Engineer: The target is the type VI secretion system tube protein TssD, from unclassified Sorangiineae.

Target sequence: MSFEFYISIKGKSQKQFKPETKKAGRSEKHIPCIKFFMSSQVPVDANSGEAKGHRQHKPLIVTKEWGAASPQILQAHWTNEVLDEVVIDVVGRDKDGKREIVVEQIKLTDAVITSVERYSSASAKATVDTDVQHLEDIGFRFRKIEVENKEAGTATSDDWLTPGS

Starting minibinder: MSEEEELLEYARQNIPKLLRNKDFREKAEKIFKGDKGKMFLVLMKLYDGQIDQLTKKDRKKVFEVMAEYLKKHGKPYEKWKKQ

In silico complex, binder last:
């Protein structure tokens, strides 16, 4: 089973960001991504092993090829645009390999782009460059995150401004 | 260091703790007029050390929140009051 990643971004100022694919069902708002990284940690006291602070979400990183939304992403970063919604679809195939399914969905609410790093894969390895052209790593901070495993029907959420007990 | 700079540095060092405090959140939401997205963006930019990316107006709002919060909680605010 292989997975694909798509994001859609809705900004408070720029509204729906341009799509970067013509794939059926995805051509209205989706942007293909190559890599996804999420990290969330609770600091602990080294001596007791007990929690020593609040959970901390590191910026969520996606990697994509440069495309139609890249100027909108840069503008959102440079102007500190609040992104009302960023939705990440983790897409796989059903058991028969015939139908695309969303296996997991992550939704960020009140997100901000905190970093954009743009680079070329040719500068790292020059012998073969057939799969990657020009890339950017985009870092998102977010107030609220929702994670749903659509296959299992399980879900959770966390909000920096609505802490637990 | 100016009073504003000292309060903003205190806030920067303590953002996760301050966001857990209900009184801080209520004061911040009031000063940011209920705009949780803008409030969060400003506070996280400060926490990340990216204060130069904040407008003068946004920095002033953080200063106001901290001044109000520290009136109730704060040895630093009393230290900065003129007698």
């Amino acid at each position: 089973m292989s997975f694909e990643f798509y994001i859609s971004i809705k900004g408070k100022s720029q509204k729906q960001f341009k799509p970067e694919t013509k794939k059926a069902g995805r051509s209205e708002k989706h942007i293909p991504c190559i890599k996804f990284f999420m990290s969330s940690q609770v600091p602990v006291d080294a001596n007791s092993g007990e929690a020593k602070g609040h959970r901390q979400h590191k910026p969520l990183i996606v990697t994509k090829e440069w495309g139609a939304a890249s100027p909108q992403i840069l503008q959102a970063h440079w102007t500190n645009e609040v992104l009302d919604e960023v939705v990440i679809d983790v897409v796989g195939r059903d058991k028969d390999g015939k139908r695309e399914i969303v296996v997991e969905q992550i939704k960020l609410t009140d997100a901000v782009i905190t970093s954009v790093e743009r680079y070329s894969s040719a500068s790292a390895k020059a012998t073969v460059d057939t799969d990657v052209q020009h890339l950017e790593d985009i870092g998102f901070r977010f107030r609220k995150i929702e994670v749903e495993n659509k296959e299992a029907g399980t879900a959770t959420s966390d909000d920096w401004l609505t802490p637990g007990s | 260091m100016s009073e504003e700079e000292e309060l903003l540095e205190y806030a920067r060092q303590n953002i996760p703790k301050l966001l857990r405090n209900k009184d801080f959140r209520e004061k911040a939401e009031k000063i940011f007029k209920g705009d949780k997205g803008k409030m969060f963006l400003v506070l996280m930019k400060l926490y990340d050390g990216q204060i130069d990316q904040l407008t003068k107006k946004d920095r002033k709002k953080v200063f106001e929140v901290m001044a109000e919060y520290l009136k109730k909680h704060g040895k630093p605010y009393e230290k900065w009051k003129k007698q």

Analyst: Every structure and effect on binding here is computed, not measured.

Engineer: In the first trial, do K38E, F40S and L41D hurt the binder's binding?

Analyst: Yes, they hurt predicted binding, so the start remains the parent sequence. On binder helix 3, K38 grazes target V82, F40 rests against target F142, R143 and W160, and L41 meets target N80, V82 and V112. The mutant cannot be placed reliably. Losing two hydrophobic side chains is a plausible cause, but no mutation is isolated.

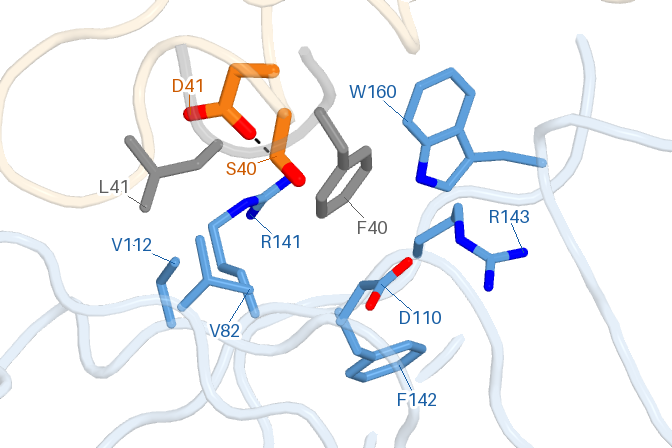
F40S and L41D, with old side chains gray, new ones orange, and target residues, including V112, F142 and W160, blue. These views use one predicted model apiece and draw its polar contacts as dashes; the discussion ignores those that don't recur across predictions.

Engineer: Should I expect K45Y to leave binding intact, or change it?

Analyst: Expect a large change for the better, making this the parent sequence. Like lysine, the helix 3 tyrosine hydrogen-bonds to target N80, but it also lies against target T114. The binder shifts, bringing its L19 to target H54 and its L43 to target W160. The added packing probably outweighs the contacts lost elsewhere.

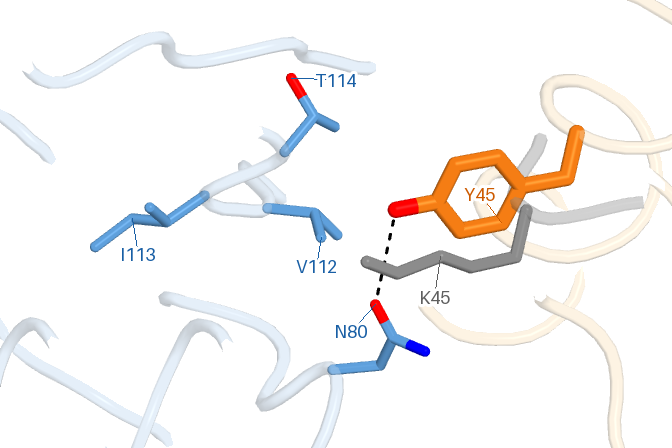
K45Y with target N80, V112 and T114.

Engineer: How does Y47P alter the way the binder recognises the target?

Analyst: Predicted recognition worsens greatly. Binder Y47 sits against target W160, whereas proline finds no stable contact and the binder shifts. Proline lacks a backbone NH, so it may distort helix 3 besides removing the aromatic ring.

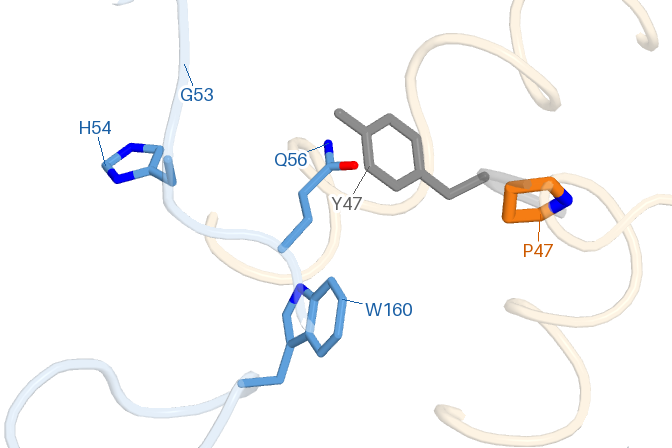
Y47P with target H54, Q56 and W160.

Engineer: Do P16Y, F40E and L41Y hurt binding?

Analyst: Yes, badly, in the prediction. In the parent sequence, P16 on helix 1 meets target G53 and H54, F40 spans target R141, F142, R143, W160 and L161, and L41 touches target N80 and V112. No dependable arrangement emerges for the mutant. Burying glutamate or crowding in tyrosines could each be responsible.

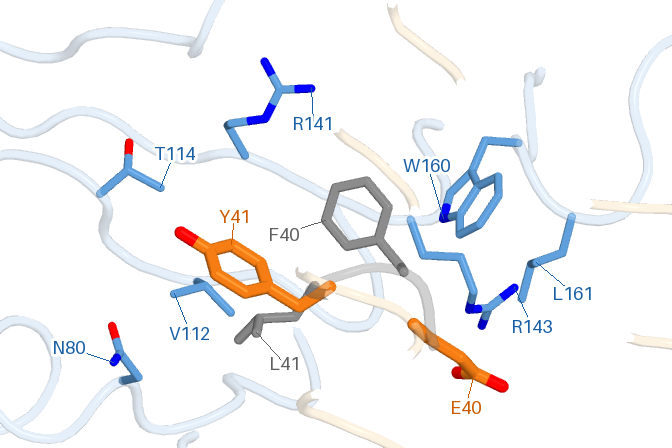
F40E and L41Y with target V112, R141, R143 and W160.

Engineer: Should I expect G37E, M44G and Y47E to leave binding intact?

Analyst: No, expect it to become much worse. Along binder helix 3, G37 skims target V82 and D110, M44 leans on target R141, and Y47 on target W160. The mutant's placement is uncertain. It gives up two packing side chains and may put a negative charge beside target D110.

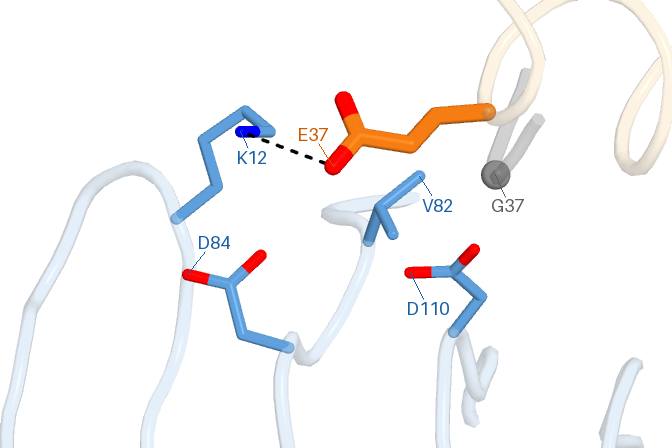
G37E with target V82 and D110.

Engineer: How does F40M alter recognition?

Analyst: Modelled recognition worsens sharply. Methionine keeps target F142, R143 and L161 but misses R141 and W160, and binder Y45 leaves target T114. Hydrophobicity alone seems insufficient here: a flat, rigid ring probably fills this site better than a flexible chain.

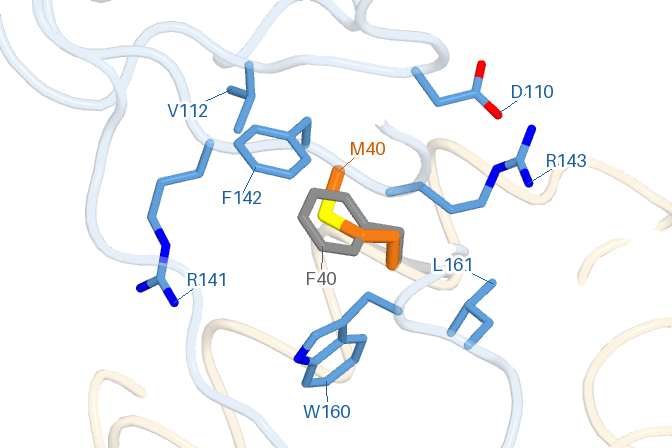
F40M with target R141, F142, R143, W160 and L161.

Engineer: Does M44G alone hurt binding?

Analyst: Yes, predicted binding suffers heavily. Methionine's packing against target R141 gives way to a backbone hydrogen bond, and the binder repositions. Glycine probably leaves a gap and makes helix 3 less stable.

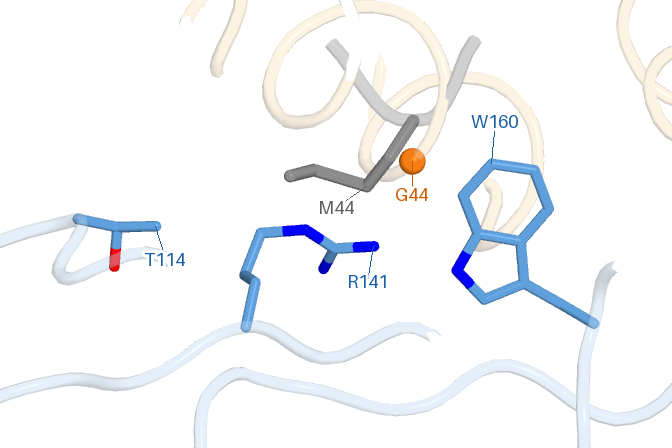
M44G with target T114, R141 and W160.

Engineer: Should I expect K36R to preserve binding, or change it?

Analyst: Expect a large change for the worse. Binder K36, on helix 3, lies along target R143, while arginine holds no lasting contact. Its bulkier charged tip may fit poorly beside another arginine, but the contacts hardly explain so large a loss.

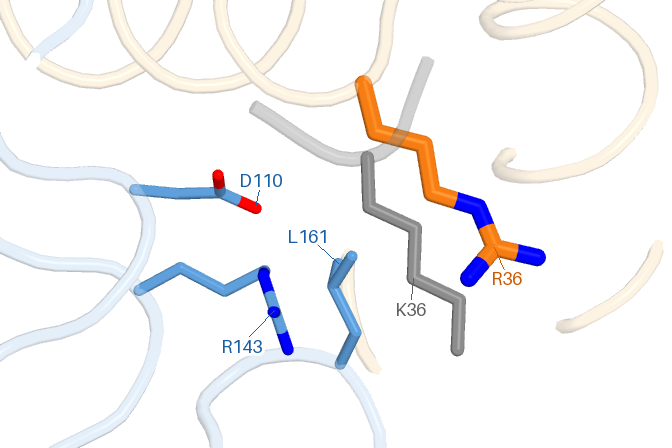
K36R with target D110, R143 and L161.

Engineer: How does L41V alter recognition?

Analyst: Predicted recognition is about the same, and the parent sequence keeps leucine. The shorter valine retains target V112 but no longer reaches N80, suggesting that the hydrophobic contact is the more useful one.

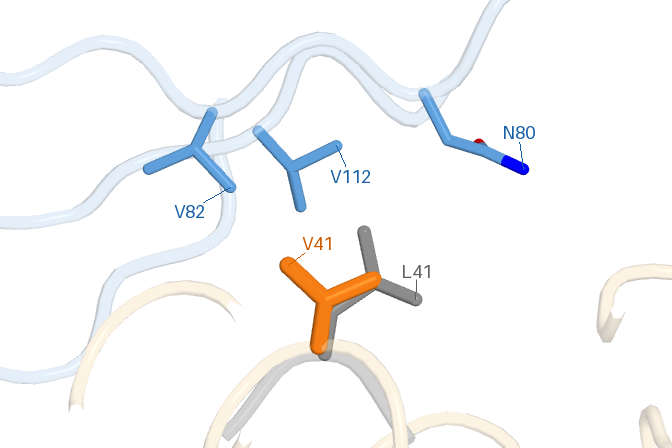
L41V with target N80, V82 and V112.

Engineer: Do K36N, M39W and Q53S hurt binding?

Analyst: Yes, computed binding worsens. On binder helix 3, N36 keeps target R143 and adds L161, while W39 touches target L161 as methionine does. In a binder loop, S53 loses glutamine's backbone hydrogen bond to target N80. Binder F40 also parts from target L161, perhaps crowded out, though the blame cannot be apportioned.

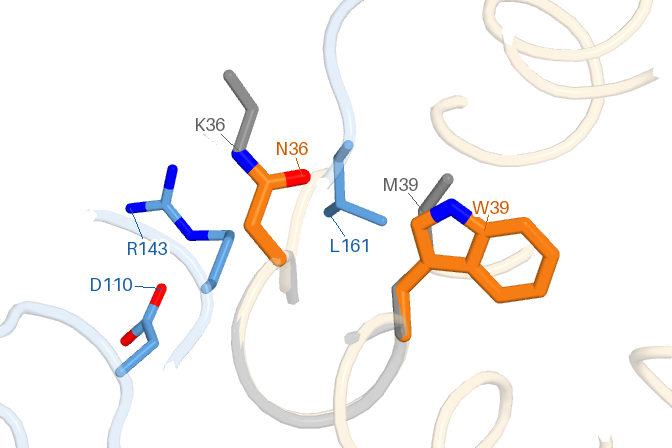
K36N and M39W with target R143 and L161.

Engineer: Should I expect M44L to leave binding intact, or change it?

Analyst: Expect it to stay essentially intact, and the parent sequence keeps methionine. Leucine preserves the contact with target R141 and adds W160. Set beside glycine, this suggests that the position needs some bulk but tolerates different shapes.

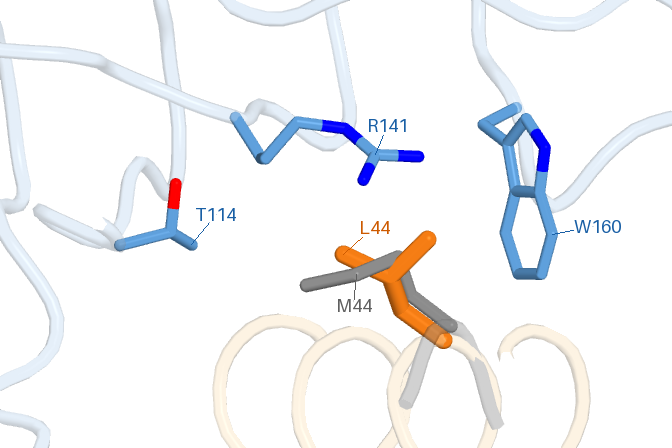
M44L with target R141 and W160.

Engineer: How do R25E, F40V and Y45Q alter recognition?

Analyst: It is predicted to be far worse. On binder helix 2, E25 loses arginine's contact with target P163. Binder V40 falls short of target R141 and F142, and Q45 trades target N80 and T114 for a glancing touch on R141. Removing both rings may be the main cost, though this trial cannot separate the mutations.

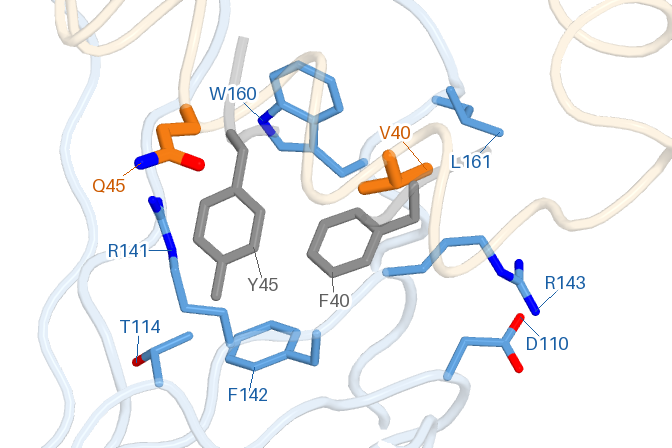
F40V and Y45Q with target T114, R141, F142 and W160.

Engineer: Do L19T, R20F and F40L hurt binding?

Analyst: Yes, modelled binding falls steeply. On binder helix 1, position 19 leaves target H54 and W160, and position 20 leaves target P163, both landing on target L161. Binder L40 abandons phenylalanine's site for target V82. The whole binder shifts, possibly because it has lost an anchor.

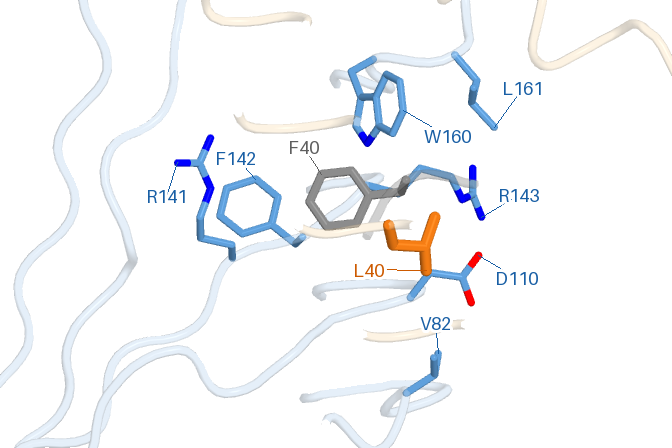
F40L with target V82, F142, W160 and L161.

Engineer: Should I expect G37V, M44Q and Y45K to leave binding intact?

Analyst: Expect a change for the better, and all three enter the parent sequence. Binder V37 settles against target V82 and D110, which glycine only skims. Binder Q44 keeps methionine's contact with target R141, adds a hydrogen bond to it and reaches target W160. Binder K45 gives up target N80 and T114, only brushing R141. The gain belongs to the combination.

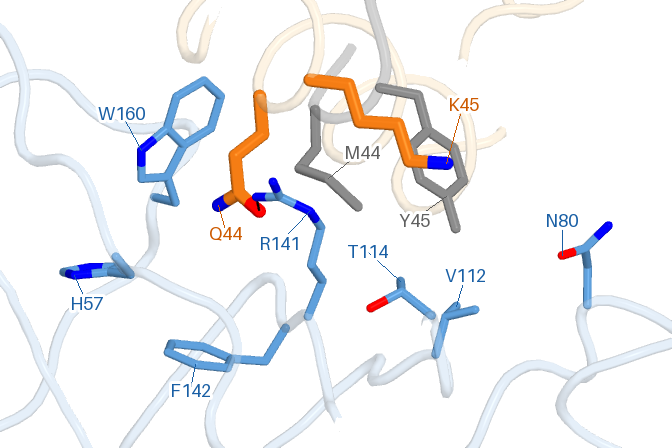
M44Q and Y45K with target N80, T114, R141 and W160.

Engineer: How does the reversal V37G alter recognition?

Analyst: Predicted recognition worsens greatly, so valine stays. Glycine makes a backbone hydrogen bond to target D110 but loses the packing against V82 and D110, and binder Q44 loses its hydrogen bond to target R141. This isolates valine's value in this sequence, probably as a filler that helps seat helix 3.

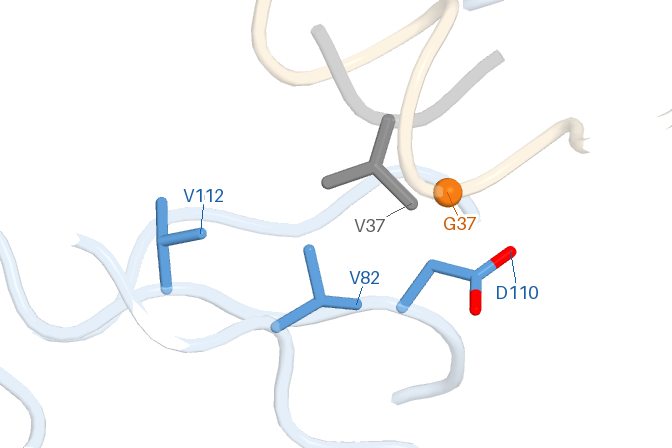
V37G with target V82, D110 and V112.

Engineer: Does K45Y hurt binding in this parent sequence?

Analyst: No, it helps predicted binding and is carried forward. Tyrosine rests against target R141, which lysine only brushes. Binder Q44 exchanges its packing against that arginine for a hydrogen bond to the backbone of target F142. Tyrosine has now beaten lysine with different partners, suggesting that its broad ring matters more than one particular contact.

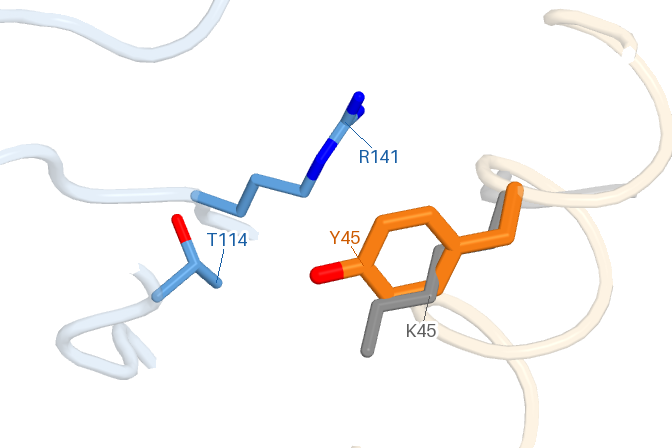
K45Y with target T114 and R141.

Engineer: Should I expect Y47L to leave binding intact, or change it?

Analyst: Expect it to become much worse. Binder Y47 hydrogen-bonds to the backbone of target H54 and nestles among H54, Q56 and W160. Leucine keeps only W160, and binder D48 loses its hydrogen bond to target Q56. Tyrosine's reach and hydroxyl both plausibly matter.

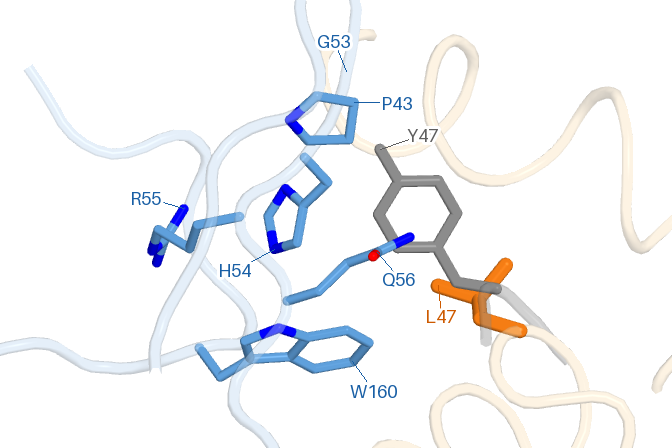
Y47L with target H54, Q56 and W160.

Engineer: Which design is best overall?

Analyst: The one carrying G37V, M44Q and K45Y. It is predicted to bind far better than the start, with a confidently modelled interface.

Final sequence: MSEEEELLEYARQNIPKLLRNKDFREKAEKIFKGDKVKMFLVLQYLYDGQIDQLTKKDRKKVFEVMAEYLKKHGKPYEKWKKQ

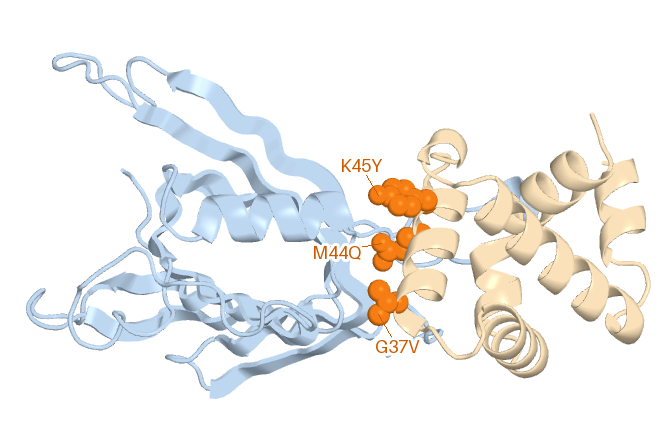
The final complex, with the target pale blue, the binder pale orange, and the side chains changed by G37V, M44Q and K45Y as orange spheres.

Engineer: What does this target want from a binder?

Analyst: The predictions favor an interface carried by binder helix 3, with three aromatic side chains. F40 lies across target R141, F142, R143 and L161, Y45 rests on target R141, and Y47 links target H54, Q56 and W160. They also favor valine at binder position 37, against target V82 and D110.

Binder position 41 accepts leucine or valine against target V112. Position 44 appears to need a substantial side chain: methionine and leucine are comparable, and glutamine adds hydrogen bonds, although its benefit is never isolated. Binder D48 forms a salt bridge with target R141, and helix 1 adds contacts around target H54, but neither is tested alone.

The predictions argue against glycine at binder positions 37 or 44, arginine at 36, proline or leucine at 47, and giving up the ring at 40, even for another hydrophobic side chain.